# Varying an antibody against a bacteriocin immunity protein

The target is a bacteriocin immunity protein from Lacticaseibacillus. The site is a largely helical surface that mixes nonpolar and charged side chains, and the binder is an antibody Fv.

Target sequence: MDEKQAIIVKMLELQHLFGEQTDGTAQMIVLKIKQAIDKLASKRTQGMNIGPQVRSIGYFIRDEMREHHYQLTLEQQTVLLDMESKALDIERKFQPGLALSRIIPF

Starting Fv: VH: QVQLVQSGAEVKKPGASVKVSCKASGYDFEYYYINWVRQAPGQGLEWMGWILALIDLTNYAQKVQGRVTMTADTSTSTAYMDLRSLRSDDTAVYYCARSRPSSSLLALDVWGQGTTVTVSS VL: DIVMTQTPLSLSVTPGQPASISCKSSQSLLDSHGHTNLYWYLQKPGQPPQLLIYKASNRFSGVPDRFSGSGSGTDFTLKISRVEAEDVGIYYCMQGNLDSATFGQGTKVEIK

In silico complex, binder last:
Amino acid sequence: MDEKQAIIVKMLELQHLFGEQTDGTAQMIVLKIKQAIDKLASKRTQGMNIGPQVRSIGYFIRDEMREHHYQLTLEQQTVLLDMESKALDIERKFQPGLALSRIIPF
Amino acid sequence: QVQLVQSGAEVKKPGASVKVSCKASGYDFEYYYINWVRQAPGQGLEWMGWILALIDLTNYAQKVQGRVTMTADTSTSTAYMDLRSLRSDDTAVYYCARSRPSSSLLALDVWGQGTTVTVSS
Amino acid sequence: DIVMTQTPLSLSVTPGQPASISCKSSQSLLDSHGHTNLYWYLQKPGQPPQLLIYKASNRFSGVPDRFSGSGSGTDFTLKISRVEAEDVGIYYCMQGNLDSATFGQGTKVEIK
């Protein structure tokens, strides 16, 4: 399994966890993850595009937690952090100087 | 209702190939793993591998590596397991089973009815 | 490869009595997420296997509460508090992740 495939697998896991809920925020997260998966599944997408796609998901979730007090389950939080950590590690390999971004705490 | 329906029984000679199908319904087929598990007569269960149709990703058990090919057709929601160079000890019931999209978990939550493959001279 | 060892291999139980099945792994099944990748399945006569317990102790949907799983690390137990006629079959423990999966040998449970 290459690094892009590994991130897509993590995105699928996260999408499934939110997809078990019916609230509007969960459905928007499912949609944002689908959009990221579609972009990364494209044969033209390269490894350095993984970081921006993962951050788009993470920033949206954190905005919902801050602005609307949205709560994550422990499993959702664990999978999100794992995905973000893996994406950061991948960025360091492609562009070490650009991979100085850090995972934003909850 | 989530359901996996497999193709019918097969009788093969040593050296031949067999292709078992597994048609999924009631869920988003390409977003879940389809695992293959076999059971020789009077024996326990043996995991053979999985496919994730969304990205055409496969992982095969070492014991069958090189003899097995797992494929999927998303337009028909059907997974396939092709086992080549058959031997008498490949005689078994072959099951497909679904698992969640998880990098660390392999809970086989829905099973097909099984397909009997008999390899005999 | 992780070896999964079940004991006993066969068990005769009087209806209404408890039953206990042991499963031991050759390596710890605790993953980096704090989950224990241990599963229990029941194969009733003439049927495919069905999931009973996931993550060592969680009952799958529709599984009666007389079934419970416990254990950690390398030692796991499936308990049936009151065995019923419908509980007859072969019980398998399994370790598994996306890299590989291994089943125990199975424990046949019969009513005597």

All structures and binding outcomes here are computed predictions rather than measurements. Residues are numbered sequentially along each chain, with the antibody's labelled heavy or light. Each round modifies the incumbent, the best design so far, and is judged against it.

## Round 1: heavy Ile55Gln, light His33Lys

Heavy Ile55, in CDR-H2, rests against target Gln5 and Ile8, while light His33, in CDR-L1, meets target Thr78. With glutamine and lysine in their places, the variant is predicted to bind far less tightly, and the start remains the incumbent. No reliable pose emerges. Losing a nonpolar partner for target Ile8 is a plausible cause, though neither change is isolated.

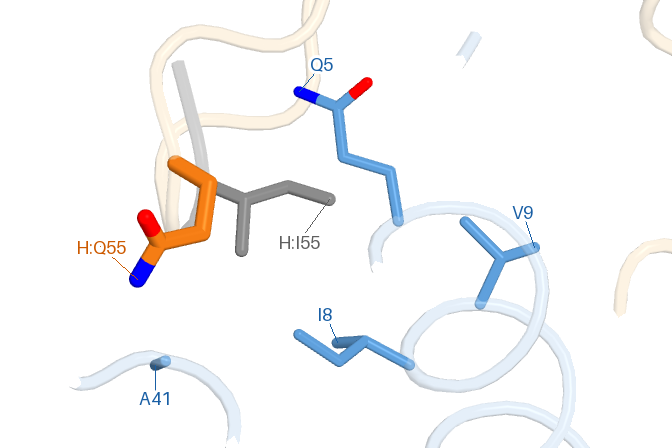
Heavy Ile55Gln, overlaid on the earlier pose, with the old side chain gray, the new one orange, and target Gln5, Ile8, Val9 and Ala41 blue. Throughout, dashed lines are the polar contacts of just the one model drawn; the text follows the consensus of the predictions, so the two can differ.

## Round 2: heavy Tyr32Ser, heavy Ile55Gln

The same glutamine now accompanies a serine replacing heavy Tyr32, which lies against target His16. The pair sharply reduces predicted binding and is dropped. The antibody cannot be placed with confidence, perhaps because two packing contacts are disturbed at once.

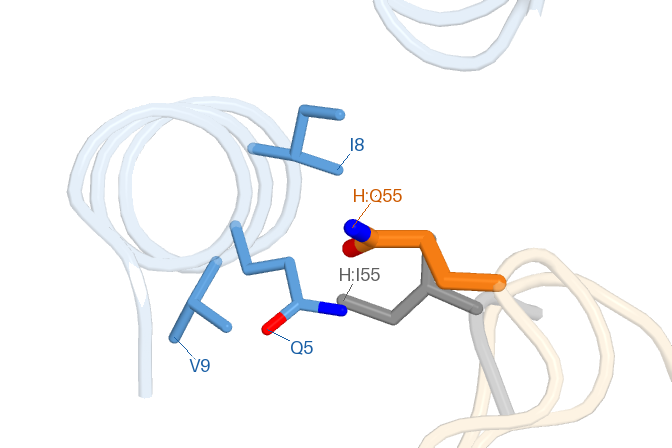
Heavy Ile55Gln with target Gln5, Ile8 and Val9.

## Round 3: heavy Tyr31Glu, heavy Ile55Asn

Heavy Tyr31 touches target Leu12, and heavy Ile55 covers target Gln5 and Ile8. Their replacement appears highly detrimental to modelled binding, so the start stands. The pose is again uncertain. Both new side chains prefer water, which may make them costly to bury against leucine and isoleucine.

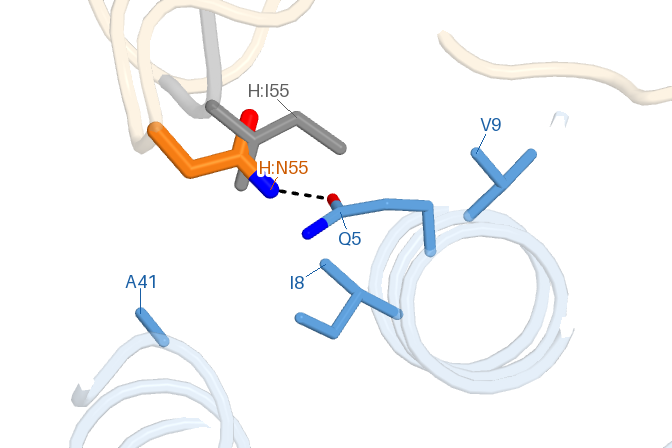
Heavy Ile55Asn with target Gln5, Ile8, Val9 and Ala41.

## Round 4: heavy Arg100Tyr, light His33Arg

Heavy Arg100, in CDR-H3, forms a salt bridge with target Glu20, and light His33 sits against target Thr78. Predicted affinity improves, and this variant becomes the incumbent.

Heavy Tyr100 trades the salt bridge for packing against target His16. Light Arg33 pairs with target Glu13 and Asp82, although it also approaches the positive charge of target Lys10. Either the packing or the new charge pairs could account for the gain.

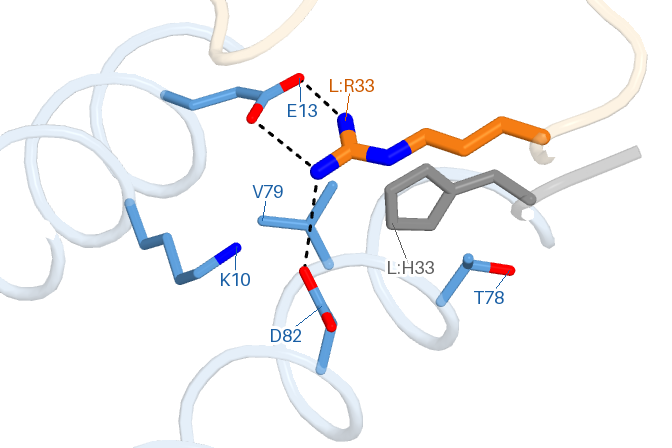
Light His33Arg with target Lys10, Glu13, Thr78 and Asp82.

## Round 5: heavy Leu57Val, heavy Ser103His

Heavy Leu57 contacts target Met1, and heavy Ser103 hydrogen-bonds to target Glu13, partly through backbone. The variant is predicted to bind less tightly than the incumbent and is set aside.

Heavy Val57 meets target Gln5 instead, and heavy His103 only grazes target Glu13. Light Arg33 also loses its bridge to target Asp82. These losses seem to outweigh new contacts from heavy Tyr31 to target Ile37 and from light His35 to target Glu75.

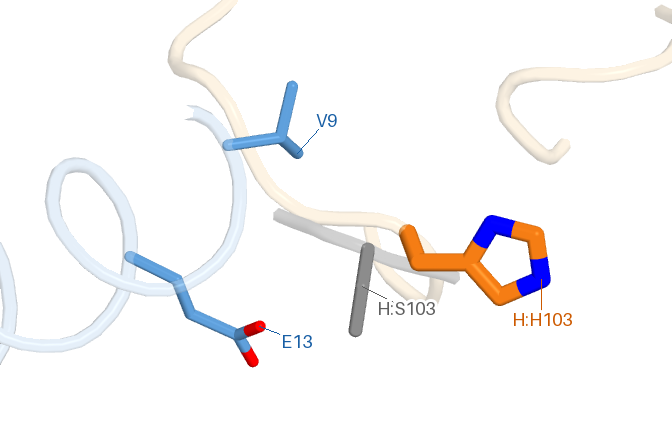
Heavy Ser103His with target Val9 and Glu13.

## Round 6: heavy Tyr31Glu, heavy Pro101Ile

In the incumbent, heavy Tyr31 touches target Leu12 and hydrogen-bonds to target Lys34, while heavy Pro101 spans target Leu12 and His16. The changes greatly reduce computed binding and are not kept.

Heavy Glu31 retains the leucine contact and forms a salt bridge with target Lys34. Heavy Ile101 meets target His16 and adds a backbone hydrogen bond to it, but leaves target Leu12. Heavy Tyr100 also loses target His16, suggesting that new polar bonds cannot repay disrupted CDR-H3 packing.

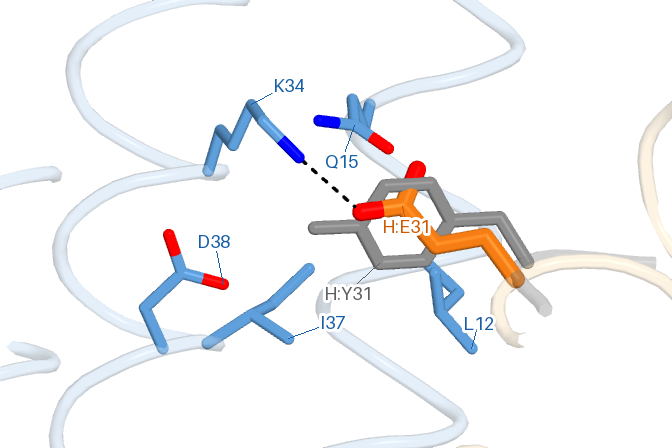
Heavy Tyr31Glu with target Leu12, Lys34 and Asp38.

## Round 7: heavy Tyr31Asn, heavy Tyr100Pro

Heavy Tyr31 engages target Leu12 and Lys34, and heavy Tyr100 leans on target His16. The pair appears beneficial to predicted binding and is carried forward.

Heavy Asn31 keeps the contact with target Leu12 but not the hydrogen bond, and heavy Pro100 still meets target His16. Light Arg33 gains target Thr78, while heavy Leu54 loses target Ile37. Proline restricts backbone motion, so adjacent prolines may hold CDR-H3 in a suitable shape, though the asparagine could also contribute.

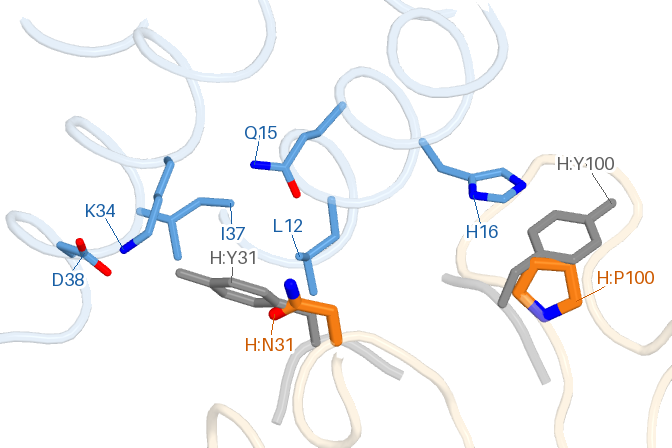
Heavy Tyr31Asn and Tyr100Pro with target Leu12, His16 and Lys34.

## Round 8: heavy Ile55Arg, heavy Leu57Gly

Heavy Ile55 and Leu57 together cover target Met1, Gln5 and Ile8. Predicted affinity is severely compromised, and the incumbent stays. There is no dependable pose to inspect, but adding a charge and removing a side chain probably spoils this largely nonpolar patch.

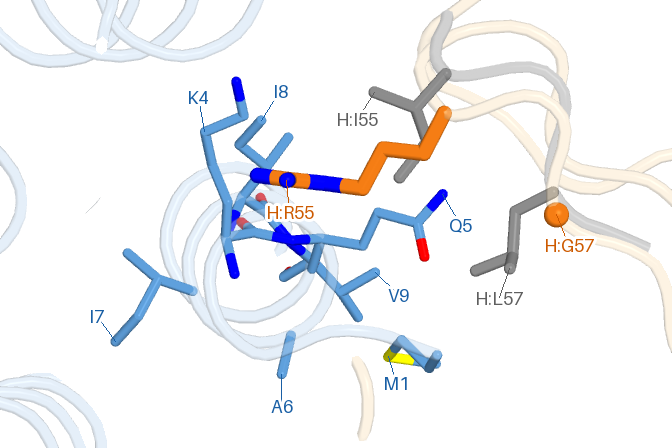
Heavy Ile55Arg and Leu57Gly, overlaid on the earlier pose, with target Met1, Gln5 and Ile8.

## Round 9: heavy Tyr33Val, heavy Ser103Arg

Heavy Tyr33 just brushes target Val9, and heavy Ser103 has a backbone hydrogen bond with target Glu13. The variant is expected to bind far less tightly and is discarded. Its placement is unresolved. Arginine complements glutamate in charge, but may be too large for the serine's position.

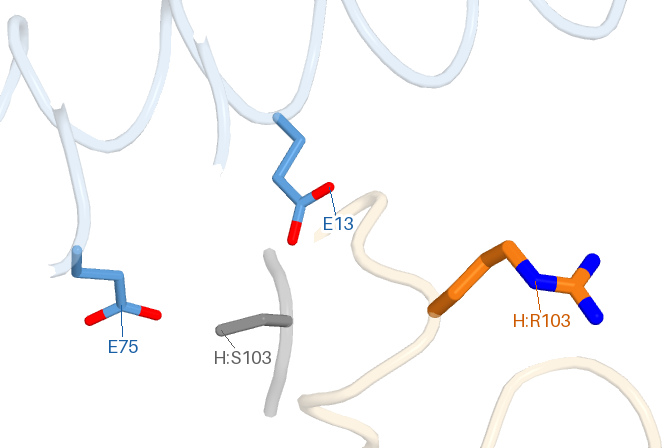
Heavy Ser103Arg, overlaid on the earlier pose, with target Glu13 and Glu75.

## Round 10: heavy Leu57His, heavy Ser102Lys

Heavy Leu57 lies on target Met1, while heavy Ser102 has only marginal contact with target Glu13. In this binder, the changes strongly reduce predicted binding, leaving the incumbent in place.

Heavy His57 still meets target Met1. Heavy Lys102 reaches target His16 and Leu17 and pairs with target Glu20, but light Arg33 loses target Asp82. The added contacts may not cover the cost of confining a flexible, well-hydrated side chain.

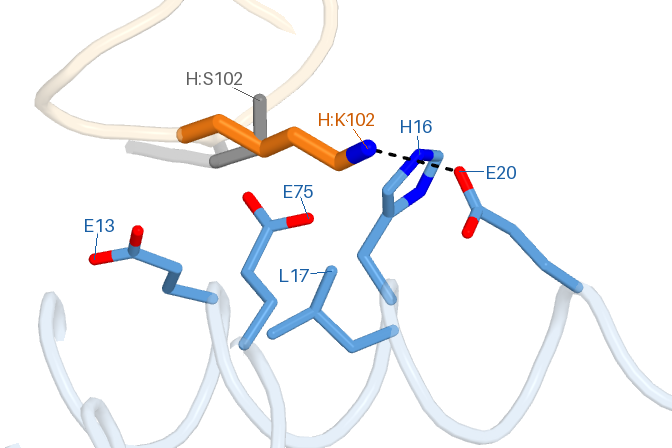
Heavy Ser102Lys with target Glu13, His16, Leu17 and Glu20.

## Round 11: heavy Pro100Ser, light Leu98Trp

Heavy Pro100 presses against target His16, and light Leu98, in CDR-L3, skims target Val9. The pair appears very harmful to modelled binding and is rejected. Light Trp98 reaches target Met1, but heavy Ser100 hardly contacts target His16. Lost packing and a looser loop could explain the decline.

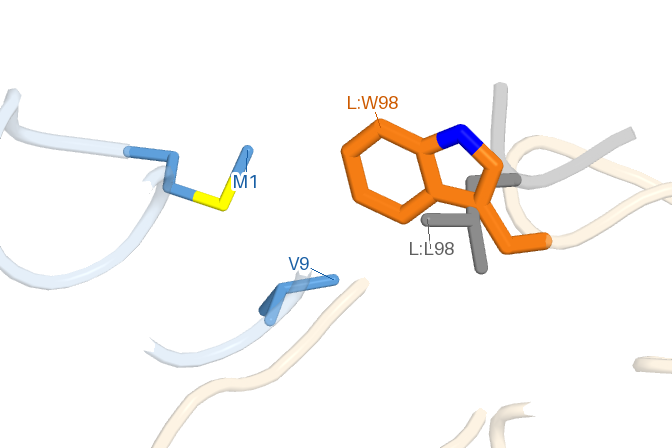
Light Leu98Trp with target Met1 and Val9.

## Round 12: heavy Asn31Tyr, heavy Pro101Thr

Both old residues touch target Leu12, and heavy Pro101 also meets target His16. Computed affinity falls steeply, so the incumbent holds. No trustworthy pose results. Since earlier incumbents accommodate heavy Tyr31, losing the proline is the likelier cause.

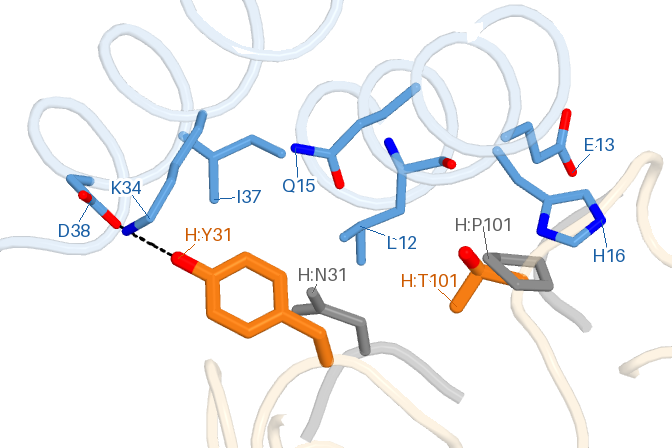
Heavy Asn31Tyr and Pro101Thr with target Leu12, His16 and Lys34.

## Round 13: heavy Tyr32His, heavy Pro100Thr

Heavy Tyr32 and Pro100 both rest on target His16. This variant is expected to bind much less tightly and is not retained. Heavy Thr100 keeps the contact, whereas heavy His32 has no consistent target partner. A smaller ring, a more flexible CDR-H3, or both may be responsible.

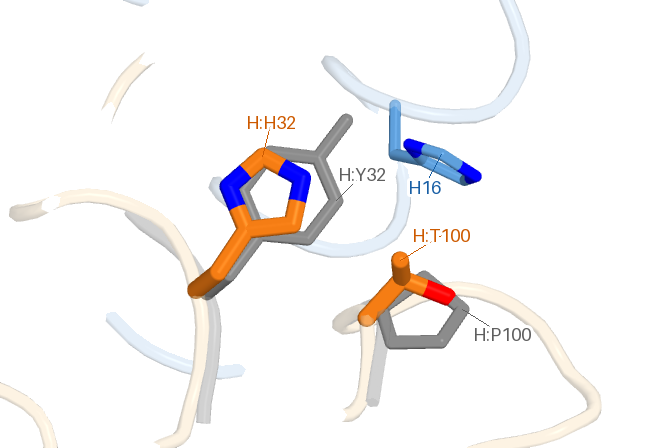
Heavy Pro100Thr and Tyr32His with target His16.

## Round 14: heavy Leu54Ile, heavy Ser102Arg

Heavy Leu54 sits against target Leu12, and heavy Ser102 grazes target Glu13. The changes reduce predicted binding and are dropped.

Heavy Ile54 shifts to target Ile37. Heavy Arg102 lies along target His16 and Leu17 and forms salt bridges with target Glu20 and Glu75, while light Arg33 loses target Thr78. As in round 10, new charge pairs seem not to compensate for disturbing the existing fit.

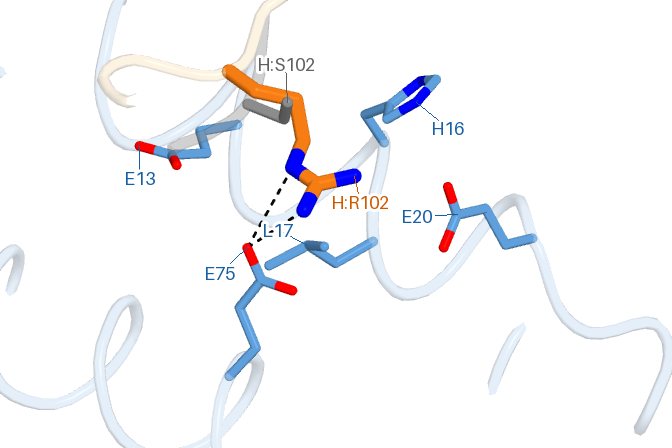
Heavy Ser102Arg with target His16, Leu17, Glu20 and Glu75.

## Round 15: heavy Tyr33Phe, light Asn37Leu

Heavy Tyr33 lightly touches target Val9, and light Asn37 makes no lasting target contact. The pair appears beneficial to computed binding and gives the new incumbent. Heavy Phe33 still only brushes target Val9, and light Leu37 finds no regular partner on the target. Both changes remove polar groups, but the contacts do not explain the gain.

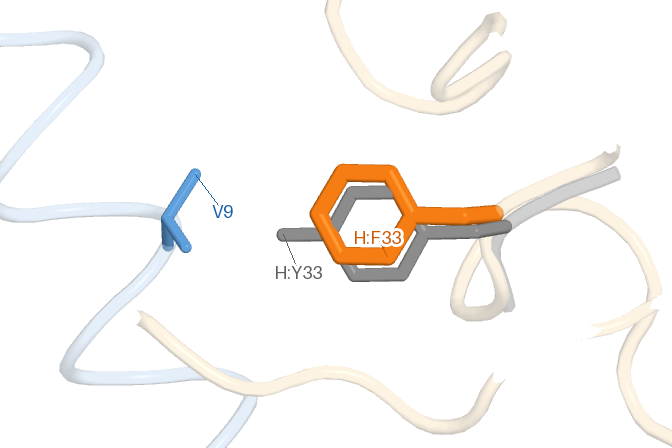
Heavy Tyr33Phe with target Val9.

## Round 16: light Arg33Asn, light Asn58Ile

Light Arg33 bridges to target Glu13 and Asp82, touches target Thr78 and lies near target Lys10. Light Asn58, in CDR-L2, has no persistent target contact. Predicted affinity is about unaltered, and the incumbent is retained.

Neither new residue steadily engages the target, but heavy Ser103 gains packing and a hydrogen bond with target Lys10. This, with relief of the charge repulsion, may offset the lost salt bridges.

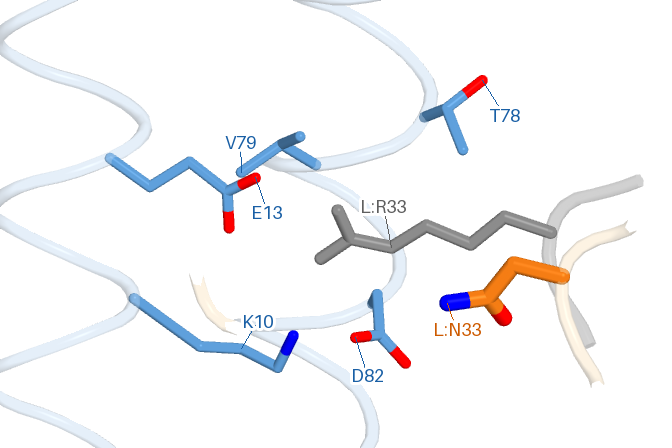
Light Arg33Asn with target Lys10, Glu13, Thr78 and Asp82.

## Round 17: heavy Pro101Tyr, heavy Ser103Ile

Heavy Pro101 contacts target Leu12 and His16, and heavy Ser103 hydrogen-bonds to target Glu13. The variant is predicted to bind far less tightly and is set aside. It has no convincing pose. Larger side chains probably crowd the loop, and isoleucine lacks serine's hydrogen-bonding hydroxyl.

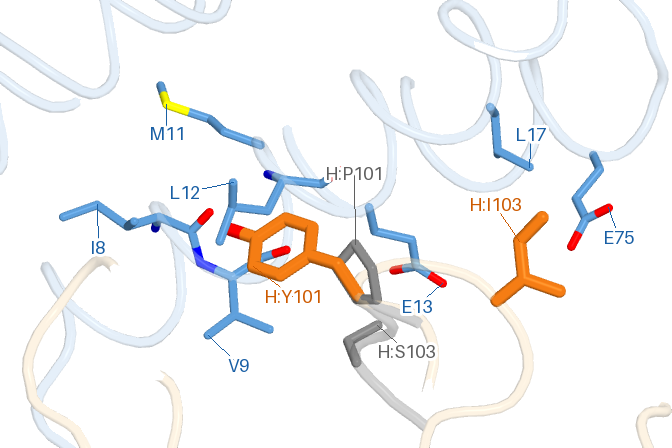
Heavy Pro101Tyr and Ser103Ile, overlaid on the earlier pose, with target Val9, Leu12 and Glu13.

## The resulting design

The best design is the round 15 variant, predicted to bind far better than the start through a confidently modelled interface. It carries heavy Tyr31Asn, Tyr33Phe and Arg100Pro, with light His33Arg and Asn37Leu.

Final Fv: VH: QVQLVQSGAEVKKPGASVKVSCKASGYDFENYFINWVRQAPGQGLEWMGWILALIDLTNYAQKVQGRVTMTADTSTSTAYMDLRSLRSDDTAVYYCARSPPSSSLLALDVWGQGTTVTVSS VL: DIVMTQTPLSLSVTPGQPASISCKSSQSLLDSRGHTLLYWYLQKPGQPPQLLIYKASNRFSGVPDRFSGSGSGTDFTLKISRVEAEDVGIYYCMQGNLDSATFGQGTKVEIK

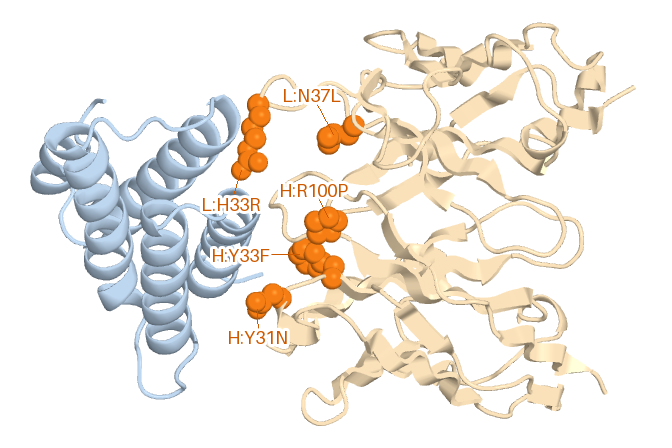
The final complex, with the target pale blue, the binder pale orange and side chains that differ from the start as orange spheres.

## What this target wants from a binder

Because every change comes paired, preferences at single positions are inferences. The predictions favor aliphatic side chains across CDR-H2: heavy Leu52 and Leu54 on target Leu12, heavy Ile55 on target Gln5 and Ile8, and heavy Leu57 on target Met1. Around target His16 they favor the rings of heavy Tyr32, Pro100 and Pro101, with the last also joining heavy Asn31 on target Leu12.

Small hydroxyl side chains suit target Glu13, which hydrogen-bonds with heavy Ser102 and Ser103 in the final model. Light Arg33 adds salt bridges to target Glu13 and Asp82 but appears replaceable. Heavy Phe33 and light Leu37 are favored together despite little direct contact.

The predictions argue against polar or charged residues at heavy 55, replacing either CDR-H3 proline, and bulky side chains at heavy 102 or 103, even when these offer a new salt bridge.